# Shaping a minibinder for ENY2

The target is transcription and mRNA export factor ENY2 from Galloanserae.

Target sequence: MNKDAQMRATINQKLIETGERERLKDLLRAKLIECGWKDQLKAHCKDVIKEKGLEHVTVDDLVAEITPKGRALVPDSVKKELLQRIRTFLAQHANL

Starting binder sequence: SEIKRAIAEVLKDIIAAELGEGSPEIIKSVILDFKGGGGDDAEEEALYEEIKEKLKAQYEAEADALYEELLKALQ

Predicted starting complex, target first:
Amino acid sequence: MNKDAQMRATINQKLIETGERERLKDLLRAKLIECGWKDQLKAHCKDVIKEKGLEHVTVDDLVAEITPKGRALVPDSVKKELLQRIRTFLAQHANL
Amino acid sequence: SEIKRAIAEVLKDIIAAELGEGSPEIIKSVILDFKGGGGDDAEEEALYEEIKEKLKAQYEAEADALYEELLKALQ
């Protein structure tokens, strides 16, 4: 196992055993609710169907169109907050 | 640095998993609305599972872009 993989495994283990991974997931879910992520993605999904036509659109089409939008709709501030929370956690628990 | 890369990799996986869990019901509900309702419960469940598996795979396949965004945010 290379050095990067060992570091990832160590971080994951600490997050899991302390419950911090679940707290990060809960924070992300709460922030997505606050910003209307679900409603915005639903609107985009409807737009894709209207543009391609219901008789022509497939599940594969919708998946391919929806995922980049789903990723783009996560606010930069949320990503930065989650990153900072992991950094703070590791400074307190792992001397990294 | 290796710790910044590791943090970005870990968070990438957390975000991708949460998006994959949140997206399938949205796609299913829109499809069923346009078709005027679904079939029986077994058909709706099969549609949901198909969408869920494909979304999970697609978010994972696109994870490099998310990783780069997270790494950039760490500076």

All structures and outcomes here are computed predictions, and none has been confirmed by experiment.

## The N-terminal end of helix 1

Is there any binding penalty from E9I/V10I/K54Y? Yes, a penalty is predicted, so the starting design stays. Binder position 9 still lies against target R8 but loses its complementary charge, while I10 extends to target L15. On helix 2, binder Y54 adds contact with target V59 but gives up the salt bridge to D60. Lost charge pairing may outweigh the added packing, though the substitutions are not tested separately.

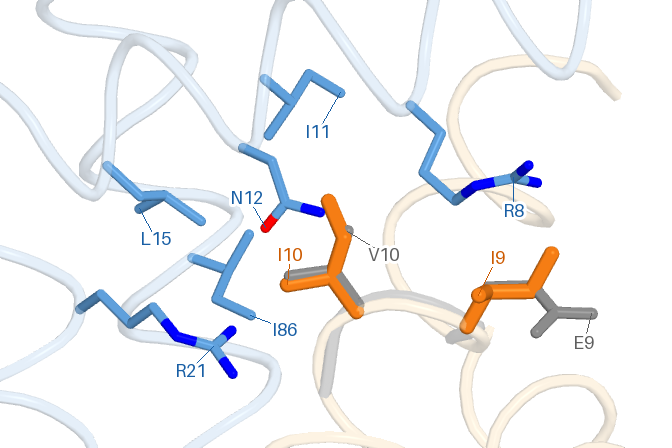
V10I and E9I, with old side chains in gray, new ones in orange, and target residues including R8, I11, N12 and L15 in blue. Each close-up shows one of several predicted models, with close polar atoms joined by dashes; only those that persist from model to model count as bonds in the text.

Were the binder to carry E2R, how would it fare against the starting design? Likely better, and the substitution is kept. Binder E2 touches target M7 but sits near D4, another negative charge. R2 keeps the M7 contact, reaches target K3 and forms a salt bridge with D4. Turning repulsion into attraction probably explains the gain.

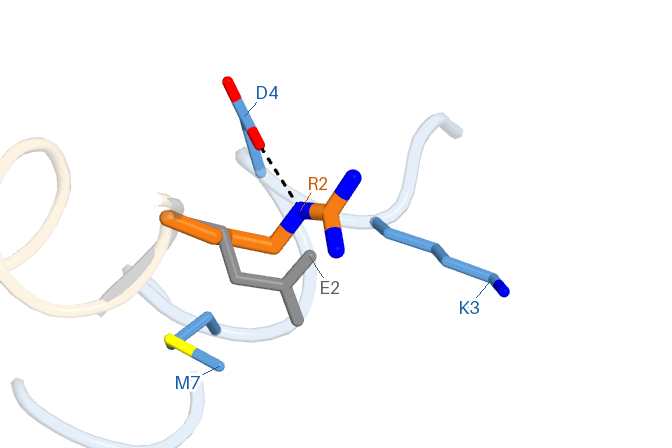
E2R beside target K3, D4 and M7.

## The middle of the interface and the end of helix 2

Is S23T/D33E/Y59W worth making? Probably, yes: a gain in binding is predicted, and all three carry forward. Binder D33 has no stable partner, whereas the longer E33 forms a salt bridge with target K46. Binder T23 only grazes the target, as serine does, and W59 rests on target T67 like the tyrosine it replaces. The new bridge is a plausible contributor, but this step cannot divide the credit.

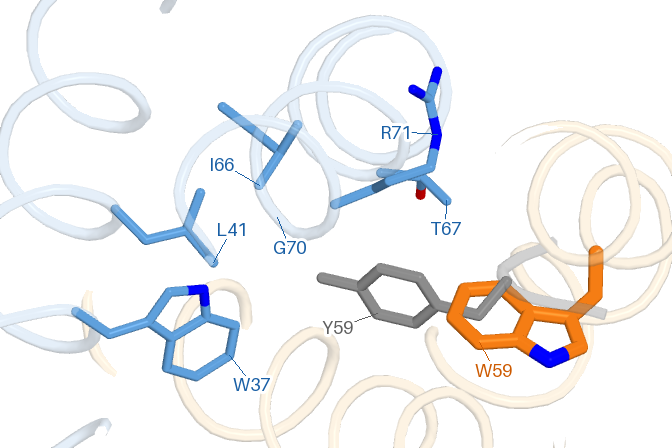
Y59W with nearby target residues, including I66, T67, G70 and R71.

Does I14N/E62Y cost any binding? Yes, a large loss is predicted, and the pair is dropped. Binder I14 lies against target R21 and L24, which the polar N14 hardly reaches. Binder Y62 touches target R71 but loses the glutamate's salt bridge to it, along with contacts to T67 and P68. Either loss could matter.

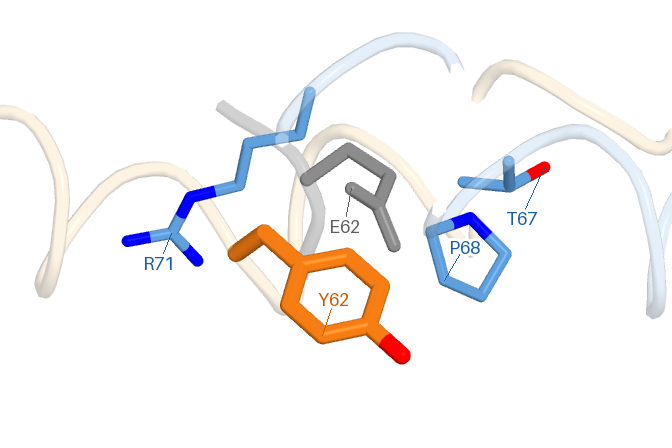
E62Y near target T67, P68 and R71.

How would a binder with L11Q/Q58N/L66I compare with the best design so far? Likely far worse, so none is kept. Binder L11 nestles among target L82, L83 and I86. Q11 hydrogen bonds to the backbone of target K79, but loses I86 and brings an amide into a hydrophobic patch, which is probably costly. Binder position 58 also shifts from target T67 to V63, and position 66 loses target R71.

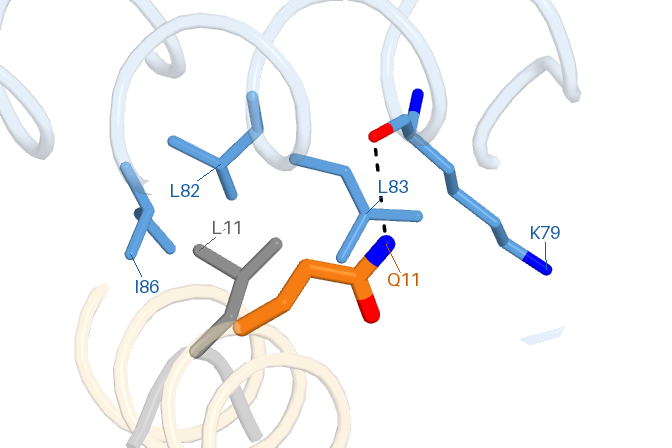
L11Q among target K79, L82, L83 and I86.

Would A73L be worthwhile? Not for binding: no change is expected, and alanine stays. Binder A73 touches target K80, and leucine extends to D76 and K79 as well. These charged neighbors may offer little reward for a larger hydrophobic side chain.

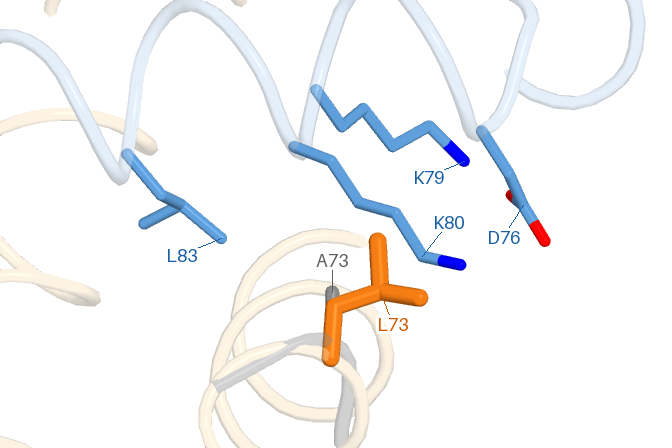
A73L beside target D76, K79, K80 and L83.

Any binding penalty from A16V/G22M? None; a gain is predicted, and both substitutions are kept. Binder G22 only brushes target W37, whereas M22 settles against R29, L32 and W37. Nearby, binder E21 gains salt bridges to target K25 and R29. Binder position 16 has no lasting contact in either form, so methionine is the likelier contributor, perhaps by filling space and steadying the helix, although it is not tested alone.

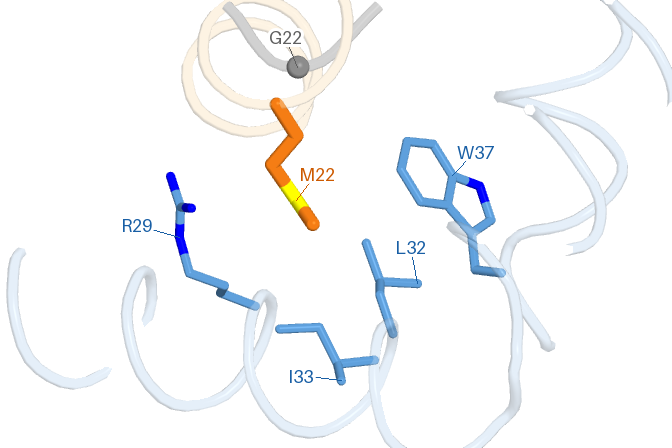
G22M beside target R29, L32, I33 and W37.

Were the binder to carry D40G/D41E/A73L, how would it fare? Likely on par with the best design so far, which is retained. Binder positions 40, in the loop, and 41, on helix 2, make no stable target contact before or after. Binder L73 again adds target D76 and K79 without an evident benefit.

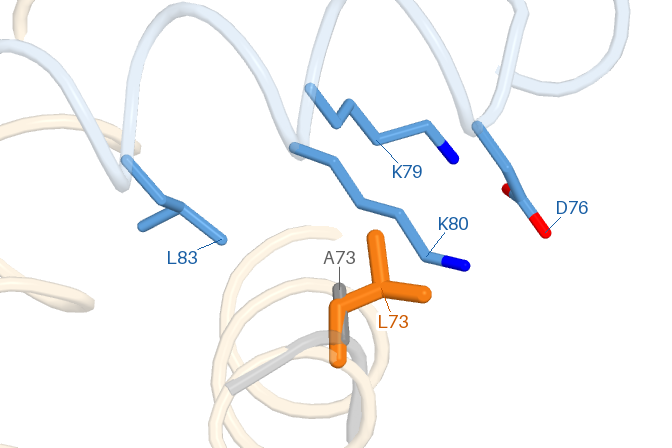
A73L with target D76, K79, K80 and L83 around it.

## Helix 1 along the target's hydrophobic face

Is I27Q worth making? Probably not; binding is predicted to fall, so isoleucine stays. Binder I27 fits against target L62, V63 and I66. Q27 loses V63 and gains a hydrogen bond to the backbone of target V59, while the salt bridges from binder E21 disappear. The hydrogen bond probably does not repay the cost of placing a polar group among hydrophobic ones.

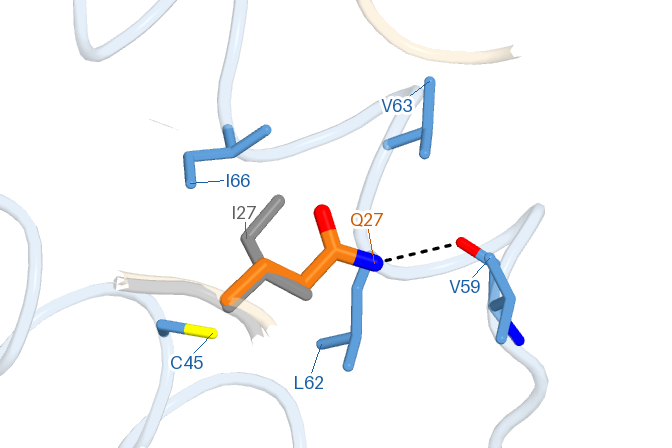
I27Q among target C45, V59, L62, V63 and I66.

Does E25K/I27Q carry a binding penalty? Yes, one is predicted, and neither substitution is adopted. Binder position 25 has no steady partner with either charge. Here Q27 touches the same target residues as isoleucine, L62, V63 and I66, which suggests that the chemistry of a contact matters as well as its presence.

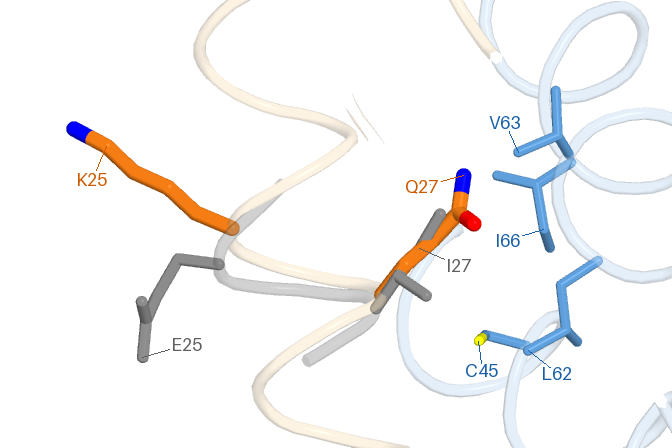
I27Q and E25K, shown with target C45, L62, V63 and I66.

How would I15V/F34M/E69Y fare against the best design so far? Likely worse, and the set is discarded. Binder V15 still touches target L28. Binder M34 keeps target K46 and I49 but loses the ring's contacts with K50 and L54. Binder Y69 lies against target D76 and K79, forfeiting salt bridges to R71 and K79. Binder I7 and L11 also lose target I86, so several causes are possible.

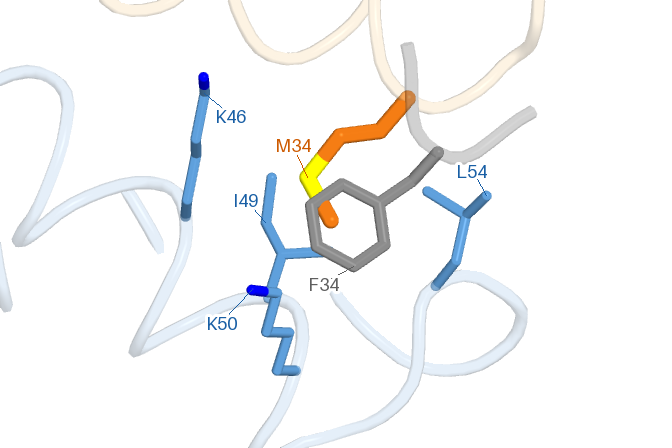
F34M beside target K46, I49, K50 and L54.

Is there anything to gain from I15M/I27Q/L71Y? Not in binding, which is expected to stay about level, so the design is unchanged. Binder Q27 bonds to the backbone of target V59 but loses V63 and I66. Binder M15 keeps target L28 and adds V74, while position 71 stays out of steady contact. Since I27Q alone is unfavorable, its companions appear to compensate, possibly through methionine's longer reach.

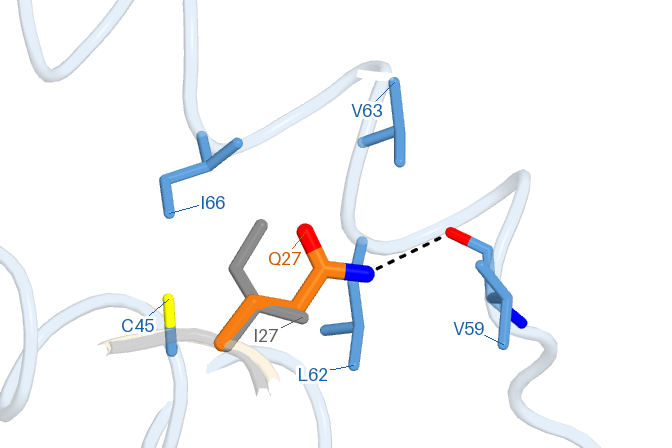
I27Q with target residues including V59, L62, V63 and I66.

Any binding cost from I27Q/D41E? Yes, a cost is predicted, and the pair is set aside. Binder Q27 again trades target V63 and I66 for the backbone bond to V59, and binder position 41 still has no stable partner. The outcome matches I27Q alone, supporting a hydrophobic preference at position 27.

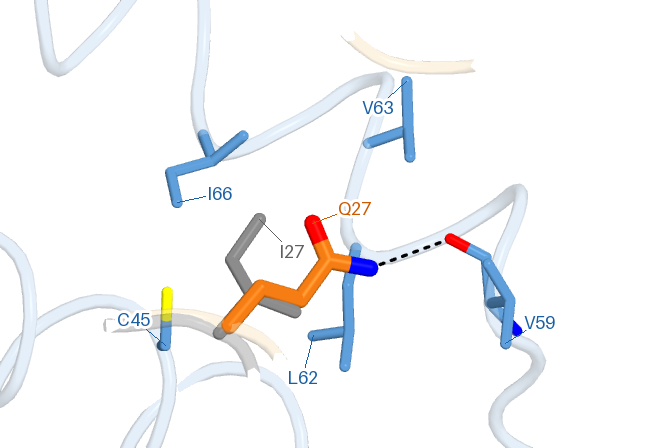
I27Q near target C45, V59, L62, V63 and I66.

## Helix 2 and its neighbors on helix 1

Were the binder to carry K52A, how would it compare? Likely on par with the best design so far, so lysine remains. Neither side chain engages the target consistently, which probably explains the indifference.

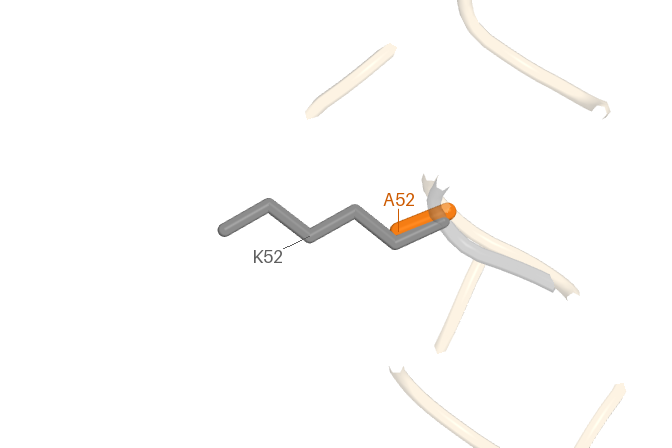
K52A, with no target residue close enough to be drawn.

Is I31L/Q58A worth adopting? Not for binding: no change is expected, and it is not carried forward. Binder L31 touches target L62 just as isoleucine does. Binder A58 keeps target T67 but gives up V63 and A64, suggesting that those glutamine contacts contribute little.

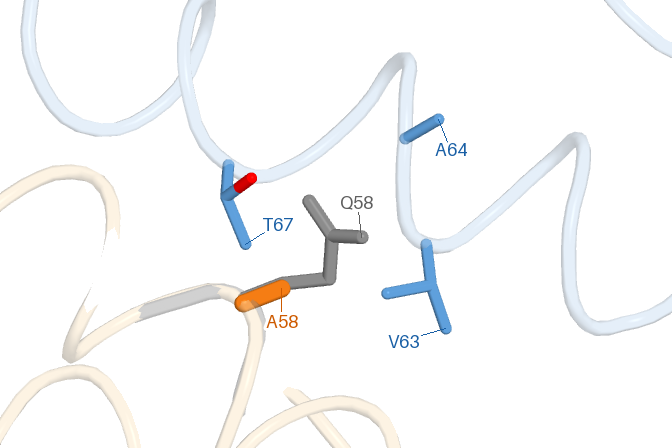
Q58A beside target V63, A64 and T67.

Does T23S/F34L/L55S bring a binding penalty? None is predicted, and no bonus either, so the best design so far stands. Binder S23 loosens its contact with target W37, and S55 still touches target V63. Binder L34 holds target I49 and L54 while losing K46 and K50, so the hydrophobic partners may be the ones that count. Binder E21 also loses its salt bridges, which argues against their being essential.

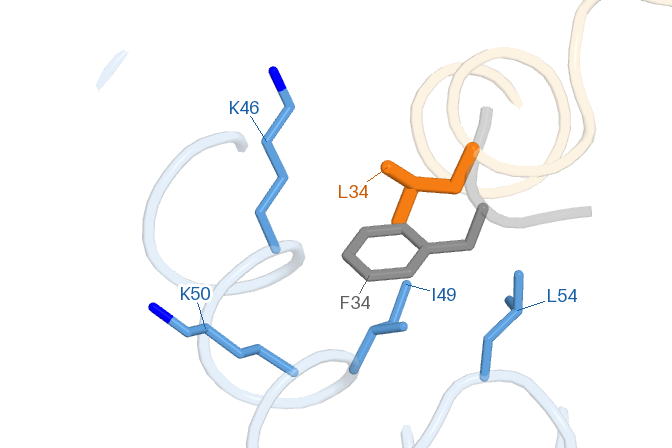
F34L beside target K46, I49, K50 and L54.

How would a binder carrying I15E/E50R fare? Likely far worse than the best design so far, and both are dropped. Binder position 15 leaves target L28 for K79, and R50 scarcely reaches target V59, on which E50 rests. Binder L11 also loses target I86. A charge at the formerly hydrophobic position 15 may unsettle the surrounding packing, but the charge reversal at 50 could contribute too.

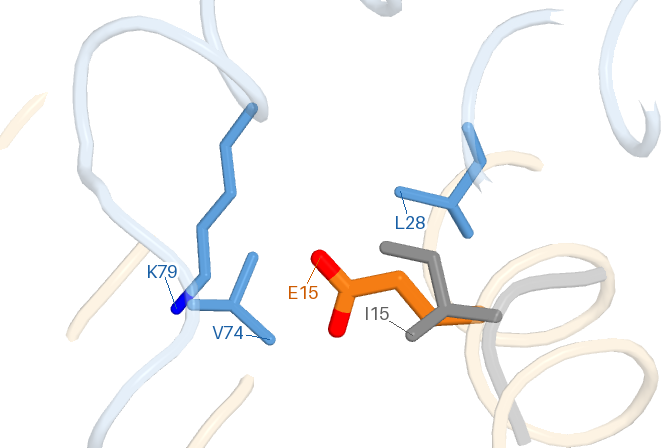
I15E with target L28, V74 and K79.

## The whole interface

The best design overall carries E2R/A16V/G22M/S23T/D33E/Y59W. It is predicted to bind far better than the start, and its interface is modelled with confidence.

Final binder sequence: SRIKRAIAEVLKDIIVAELGEMTPEIIKSVILEFKGGGGDDAEEEALYEEIKEKLKAQWEAEADALYEELLKALQ

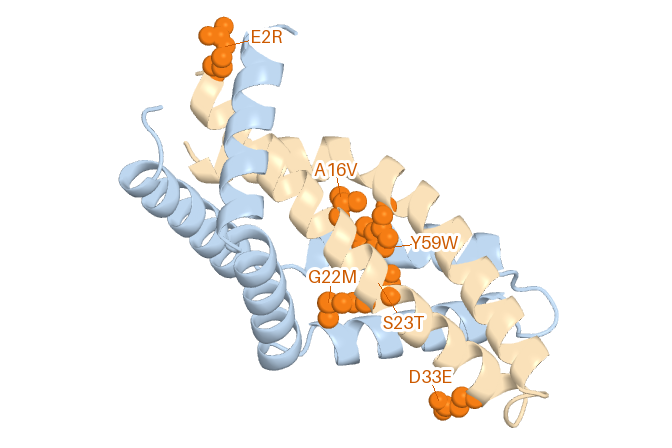
The final complex, with the target in pale blue, the binder in pale orange, and side chains that differ from the start as orange spheres.

The predictions favor a long hydrophobic stripe on binder helix 1. The clearest case is I27, against target L62, V63 and I66. Steps with several substitutions also point to binder L11 against target L82, L83 and I86, binder I14 against target R21, and binder I15 against target L28. Methionine at binder position 22 appears to suit target L32 and W37, and position 34 seems to accept phenylalanine or leucine against target I49 and L54.

Around that stripe, the predictions favor complementary charges. Binder R2 opposite target D4 is the only gain traced to a single substitution. Binder E33 with target K46, binder K54 with target D60, and binder E62 and E69 with the target's R71/K79 patch all look worth keeping, though that evidence comes from combined changes.

The changes to avoid, by these predictions, are polar or charged residues in the stripe, even when they gain a backbone hydrogen bond, and tyrosines in place of salt bridges. Little is expected from enlarging binder position 73 to leucine, or from altering positions 40, 41 and 52, which have no stable contact with the target.